A minibinder against a Methylomicrobium host-attachment protein

The starting design was a 78-residue minibinder, modelled with its first strand lying alongside a strand of the target, the protein required for attachment to host cells from Methylomicrobium.

Target sequence: MTNTWVIAADHTRARVFQTESSSAPLEEIDTLIHEEGRMHDRDITSDLPGKVKNPGGLGGGHAFEQETDPKKHEADVFAAGIVHYLEQARNANRFDRLIVVADPSVLGLIRRHMPGPLNSLVSLELDKNLAGMTAAEIRSHLPEYLPR

Starting design: QPSYETLTMRWPPDDGNVNTSVDGVPVSIRVEPEEPKPGEEVPFDPDSVTSSEDIDVLGVRAYLDENGRIVVKIPWRQ

A model of the two together, with the target as the first chain:
Amino acid sequence: MTNTWVIAADHTRARVFQTESSSAPLEEIDTLIHEEGRMHDRDITSDLPGKVKNPGGLGGGHAFEQETDPKKHEADVFAAGIVHYLEQARNANRFDRLIVVADPSVLGLIRRHMPGPLNSLVSLELDKNLAGMTAAEIRSHLPEYLPR
Amino acid sequence: QPSYETLTMRWPPDDGNVNTSVDGVPVSIRVEPEEPKPGEEVPFDPDSVTSSEDIDVLGVRAYLDENGRIVVKIPWRQ
Repeated sequence: MTNTWVIAADHTRARVFQTESSSAPLEEIDTLIHEEGRMHDRDITSDLPGKVKNPGGLGGGHAFEQETDPKKHEADVFAAGIVHYLEQARNANRFDRLIVVADPSVLGLIRRHMPGPLNSLVSLELDKNLAGMTAAEIRSHLPEYLPR
Repeated sequence: QPSYETLTMRWPPDDGNVNTSVDGVPVSIRVEPEEPKPGEEVPFDPDSVTSSEDIDVLGVRAYLDENGRIVVKIPWRQ
């Protein structure tokens, strides 16, 4: 019996689905929330770009470039959290096949954090944001028989 | 709206086909059984692509990545 997990993620959440066969429907079993991502959309003006430009100090723009973009850093932290969650589940033998669906930027960040053993369980990656869809809609965007 | 869909799956495909769905429309691409070298394009028959009305079949690209997985890029018809 193959226990498959499907991760549908965007920058604010990762929804976790399970199915026991290549043709069975998806059952949503968890949701990981990136609370900082939602709050940052509301607070972008508090970190005004002009204040990071310091023309008299360290060459202005270069000092800004030495720091990680706050939104990219938080997206990276969220992706690391997703991978940590998946690694714990792998260690507990909760799945033996993994499918990851996310837009290109989130998928790339998740991929960067995956250790080899976890990555070896990934049978399909789809770089599309399906995180807002129902389980049935997400399933319709995947192959009729999920690849091994 | 992105200009292509990208998917990555294990080599070899289970039935010799890369099977997926683009915006709910089934897409199947028959790949040749010969194992390609990493980084090189995977040959496929453009006439084997189903559901081509919404995609640019001539723009479909497939290659093997450094981890031995097939990466397929499926562009929308322009």

The binder's Thr6 and Thr8 made backbone hydrogen bonds with the backbones of target Asp127 and Glu125. Between and beyond them, Leu7 and Met9 rested on target Leu124, with Met9 also reaching Pro147. Binder Glu5 and Asp23 formed salt bridges with target Lys128, while Arg10, Asp14 and Ser21 hydrogen-bonded to the target's backbone. All structures were computed, and each edit's effect was judged from the predicted interface rather than measured.

The first mutant changed binder aspartate 14 to tyrosine and arginine 69 to alanine, and was a far poorer predicted binder. Asp14, in a loop, had lain against target Arg148 and bonded to its backbone, whereas Arg69 had only grazed target Asn119 and Val122. The mutant could not be placed reliably. Losing an acid beside Arg148 may have mattered, but the two edits were not separated.

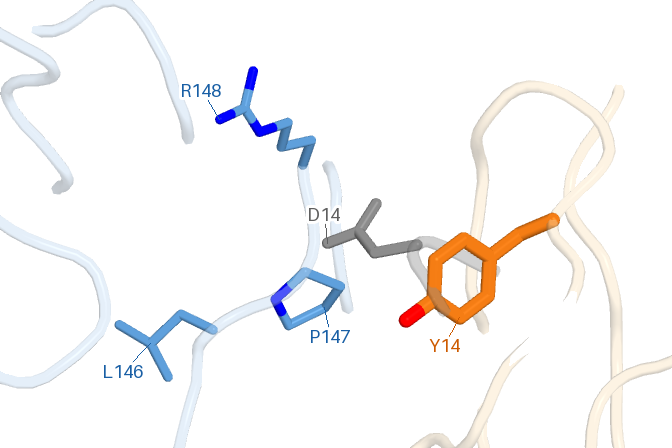
Aspartate 14 to tyrosine, overlaid on the parent's pose near Leu146, Pro147 and Arg148, with the old side chain gray, the new one orange and target residues blue. Only one of the repeated predictions is pictured each time, with dashes for its possible hydrogen bonds; the text counts only contacts that most of the models share.

Changing serine 51 to glutamine made predicted binding far weaker. Ser51, in the binder's fourth strand, had no lasting contact with the target, so the contacts did not explain why the mutant lost a well-defined binding mode.

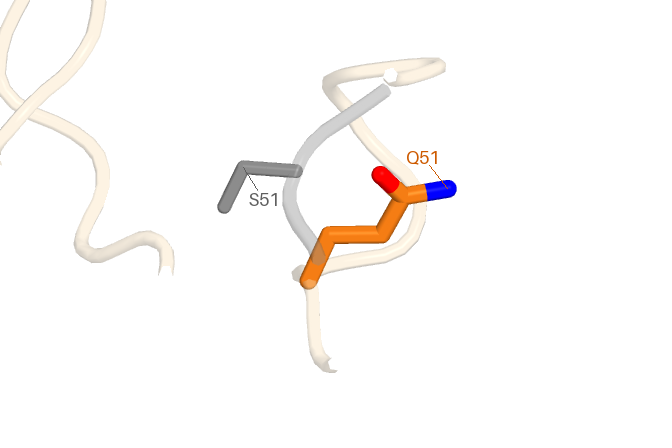
Serine 51 to glutamine, with no target residue near enough to draw.

With threonine 8 to arginine and methionine 9 to asparagine, the modelled interface deteriorated sharply, leaving no dependable pose. Both edits lay in the pairing strand. Asparagine is shorter and more polar than methionine and would probably cover target Leu124 and Pro147 poorly, although the bulky arginine opposite target Glu125 could also have been responsible.

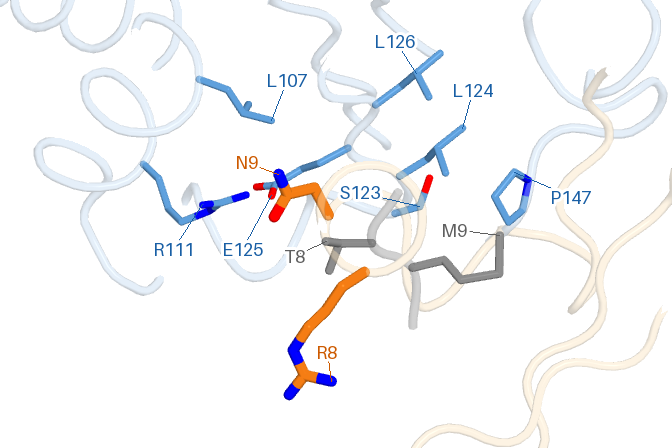
Threonine 8 to arginine and methionine 9 to asparagine, overlaid on the parent's pose near target Leu124, Glu125 and Pro147.

The single edit of glutamate 5 to serine scored below the parent sequence, still the starting design. Glu5 had paired with the charge of target Lys128, and the mutant's placement was uncertain. Serine is probably too small to offer that lysine much, having neither a charge for its tip nor a broad surface for its hydrocarbon stem.

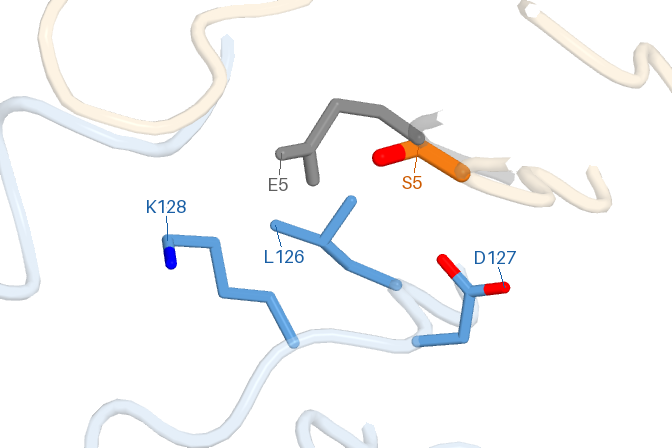
Glutamate 5 to serine, beside target Leu126, Asp127 and Lys128.

Threonine 6 to isoleucine, together with serine 21 to aspartate, gave a much poorer predicted binder. Thr6 had sat against target Asp127, and Ser21, in the second strand, had touched target His141 and bonded to the backbone of Ser140. No clear complex emerged. A hydrophobic group beside an acid, or a new charge against the target's backbone, could each have been unfavorable.

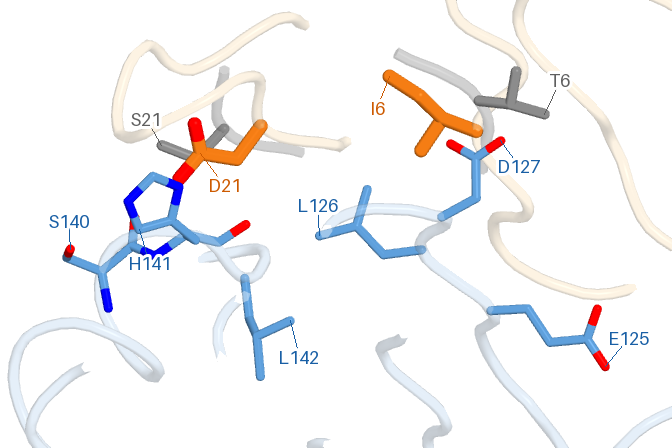
Threonine 6 to isoleucine and serine 21 to aspartate, overlaid on the parent's pose near target Asp127, Ser140 and His141.

When glutamate 5 to tyrosine was combined with threonine 6 to glycine, predicted binding was far weaker and the pose became unreliable. The edits removed the charge facing target Lys128 and the side chain touching Asp127. Glycine can still make backbone hydrogen bonds, but its flexibility tends to destabilize strands, which may have contributed.

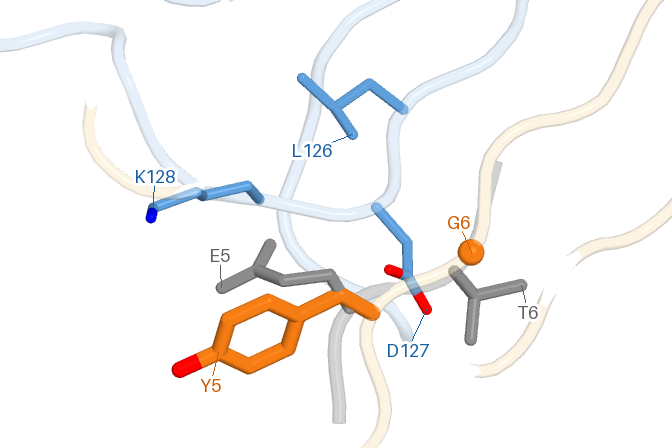
Glutamate 5 to tyrosine and threonine 6 to glycine, overlaid on the parent's pose near target Leu126, Asp127 and Lys128.

With proline 36 to leucine, the modelled interface improved greatly, and this mutant became the parent sequence. Neither residue at this loop position kept contact with the target. Elsewhere, binder Asp23 gained a hydrogen bond to target His141, and Asp14 lost its bond to the backbone of target Arg148. That exchange hardly explained so large a gain. Freed from proline's ring, the loop may have let the binder fold more favorably.

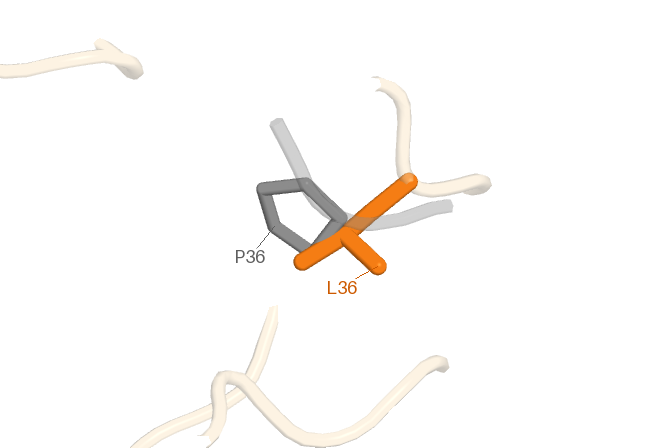
Proline 36 to leucine, with no target residue near enough to draw.

Glutamate 5 to isoleucine and tryptophan 11 to tyrosine together made a better predicted binder, and both were kept. Ile5 gave up the salt bridge but still leaned on target Lys128, suggesting that nonpolar contact could serve there. Tyr11 lay against target Arg148, whereas Trp11 had had no regular partner. Binder Thr6 traded packing for further hydrogen bonding with target Asp127, and Leu7 reached Leu126, although Arg10 no longer rested on target Arg148 and Ser21 lost its bond to Ser140. Neither edit could be credited alone.

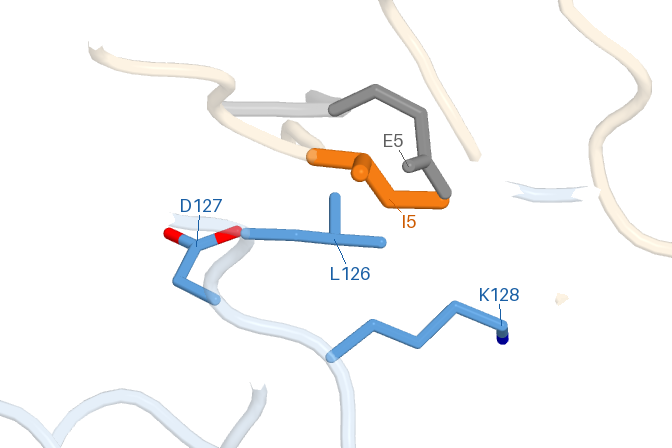
Glutamate 5 to isoleucine, beside target Leu126, Asp127 and Lys128.

A mutant carrying proline 38 to isoleucine and phenylalanine 44 to isoleucine scored above the parent sequence and replaced it. Neither loop position held contact with the target before or after, so the benefit was presumably indirect. Binder Pro13 and Asn19 settled against target Pro143 as Leu7 left it. Asn19 also changed how it bonded to the backbone of target Glu144, and binder Thr20 lost a bond to Ser140.

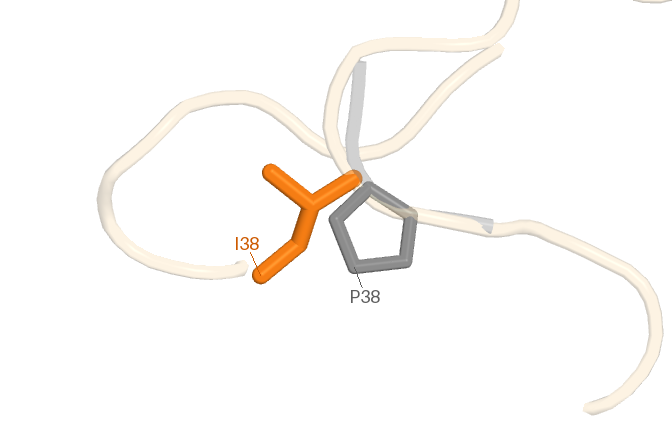
Proline 38 to isoleucine, with no target residue near enough to draw.

After isoleucine 5 to leucine and arginine 10 to glutamine, predicted binding was much weaker. Leu5 retained contact with target Lys128 and added Leu126. Arg10, however, had hydrogen-bonded to the backbone of target Asn119 and Val122, while Gln10 merely brushed Ser123 and Arg148. Contacts with target Pro143 and Tyr145 also disappeared. The loss of arginine, whose long side chain is well suited to reaching backbone carbonyls, seemed the likelier cause, though it was not tested alone.

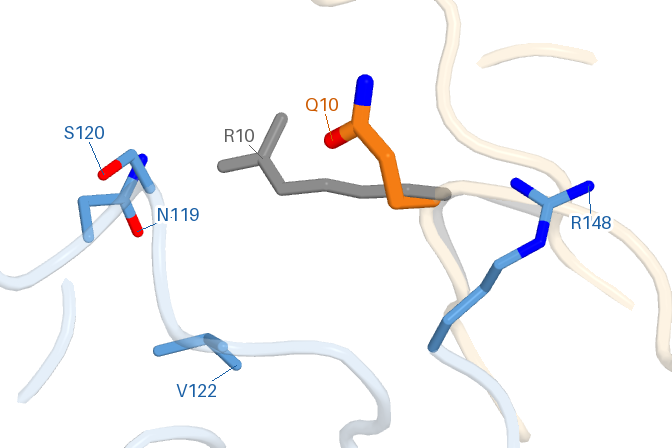
Arginine 10 to glutamine, near target Asn119, Ser120, Val122 and Arg148.

Methionine 9 to glutamate with asparagine 19 to aspartate scored far below the parent sequence and yielded no trustworthy pose. Met9 had covered target Leu124 and Pro147, and Asn19 had touched target Pro143 and bonded to the backbone of Glu144. Burying a carboxylate on the nonpolar patch under Met9 would plausibly be costly, but this pair alone could not apportion the loss.

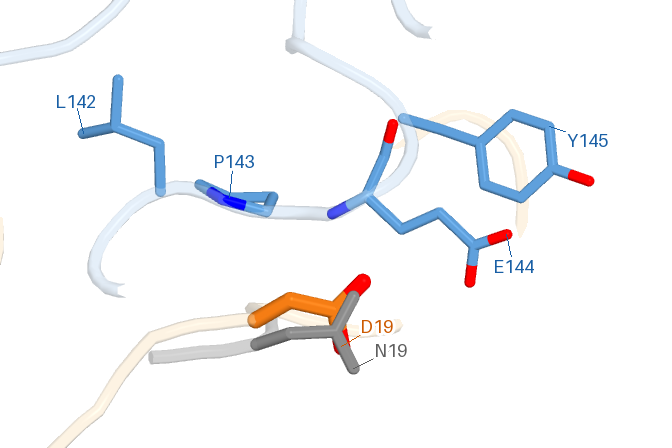
Asparagine 19 to aspartate, overlaid on the parent's pose near target Pro143, Glu144 and Tyr145.

On its own, methionine 9 to leucine produced a poorer predicted binder. Leu9 still met target Leu124 and Pro147, but the neighboring Arg10 exchanged its hydrogen bonds to target Asn119 and Val122 for packing contacts, and binder Pro13 left Pro143. Hydrophobicity was apparently not enough. The flexible, unbranched methionine may have fitted in a way that let its neighbors stay in place.

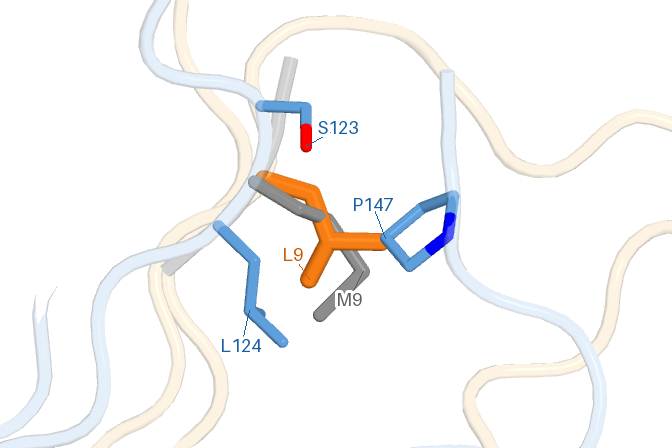
Methionine 9 to leucine, beside target Ser123, Leu124 and Pro147.

Pairing threonine 8 to isoleucine with asparagine 19 to aspartate made the modelled interface deteriorate severely. Thr8 had joined the backbone of target Glu125, and Asn19 had engaged target Pro143 and Glu144. Isoleucine retains threonine's branching but lacks its hydroxyl, while aspartate adds a charge. Without a reliable pose, the contacts could not show which mattered.

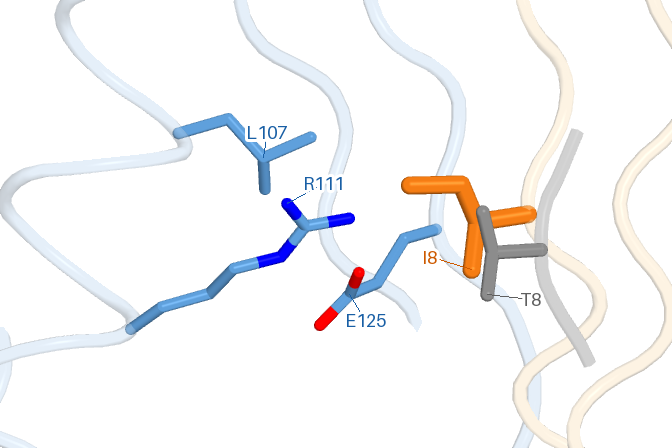
Threonine 8 to isoleucine, overlaid on the parent's pose near target Leu107, Arg111 and Glu125.

Threonine 8 to isoleucine was then combined with serine 21 to alanine, and predicted binding was again far weaker, with no settled placement. Ser21 had rested against target His141, and each edit removed a hydroxyl from the interface. The recurrence of Ile8 suggested that threonine offered something beyond its backbone bond, although it was never edited singly.

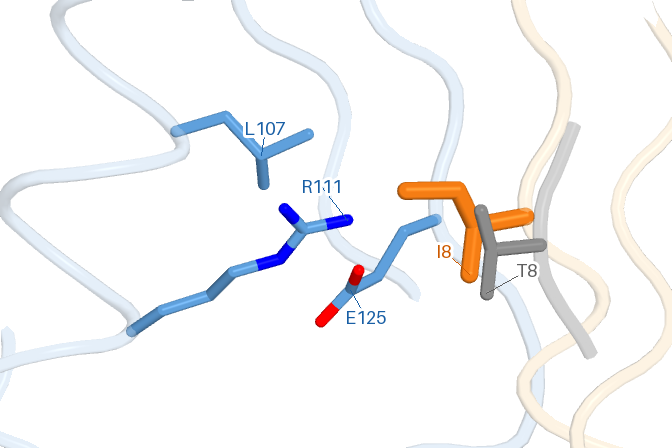
Threonine 8 to isoleucine in this mutant, overlaid on the parent's pose beside target Leu107, Arg111 and Glu125.

Asparagine 19 to aspartate with tryptophan 76 to glutamate gave stronger predicted binding, and both edits entered the parent sequence. Asp19 preserved the contact with target Pro143 and the bond to the backbone of Glu144, despite lying near that residue's negative charge. Glu76, like Trp76, only skimmed target Lys128. A loose charge attraction may have helped, but the contacts did not clearly explain the gain. Since Asp19 was tolerated here, its earlier partners, Glu9 and Ile8, became the likelier causes of those losses.

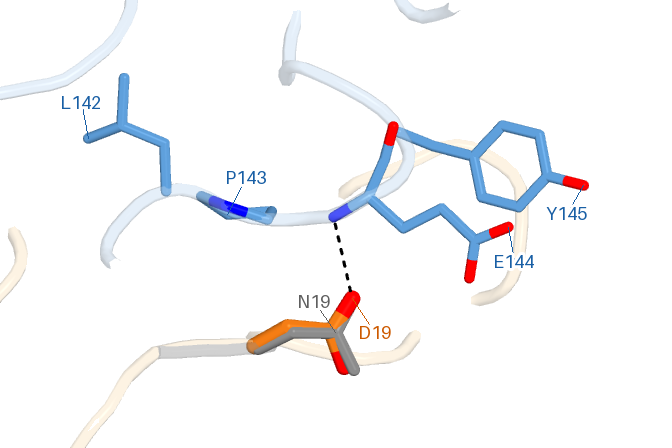
Asparagine 19 to aspartate, beside target Pro143, Glu144 and Tyr145.

The mutant with tyrosine 4 to arginine and proline 13 to leucine scored far below the parent sequence and could not be positioned with confidence. Tyr4 had made only glancing contact with target Asp127, whereas Pro13 had nestled among target Pro143, Tyr145 and Pro147. Its compact ring probably both fitted that surface and shaped the binder's loop, though a cost from Arg4 could not be excluded.

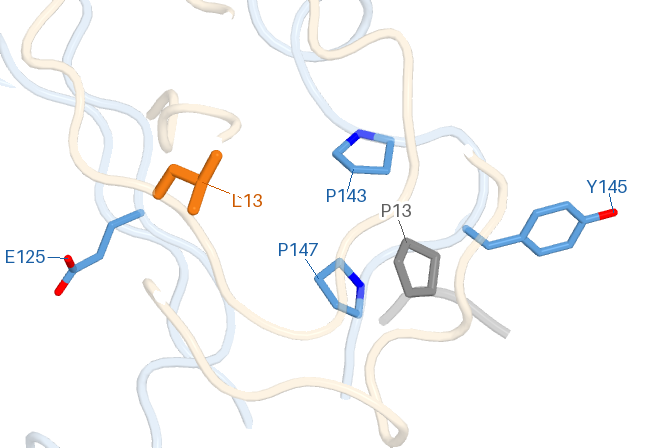
Proline 13 to leucine, overlaid on the parent's pose near target Pro143, Tyr145 and Pro147.

The best design therefore carried Ile5, Tyr11, Asp19, Leu36, Ile38, Ile44 and Glu76. It was a far better predicted binder than the starting design, with a confidently modelled interface.

Final design: QPSYITLTMRYPPDDGNVDTSVDGVPVSIRVEPEELKIGEEVPIDPDSVTSSEDIDVLGVRAYLDENGRIVVKIPERQ

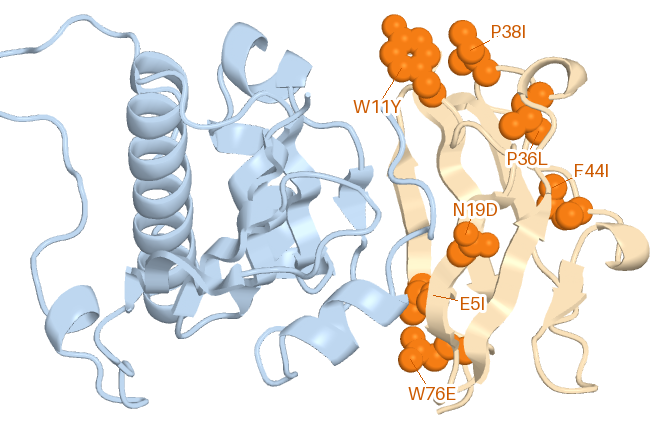
The final complex, with the target pale blue, the binder pale orange and side chains that differ from the start as orange spheres.

The predictions favored a binder strand paired with target Glu125 and Asp127, with threonine at positions 6 and 8. Along it, Leu7 and Met9 covered the target's nonpolar Leu124, Leu126 and Pro147, and position 5 suited a side chain large enough to lie against Lys128, charged or not. In the following loop, they favored Arg10 reaching the target's backbone, Pro13 against the target's proline and tyrosine rings, and Tyr11 and Asp14 meeting target Arg148 by packing and a salt bridge. Small polar residues at binder positions 19 to 21 engaged the target from His141 to Glu144.

The predictions disfavored serine at position 5, leucine at 9 and glutamine at 51. Less certainly, because the edits came in pairs, they argued against polar residues at 9 and against replacing Thr6, Thr8, Arg10 or Pro13. They also favored leucine over proline at position 36, a loop site that mattered without steadily touching the target.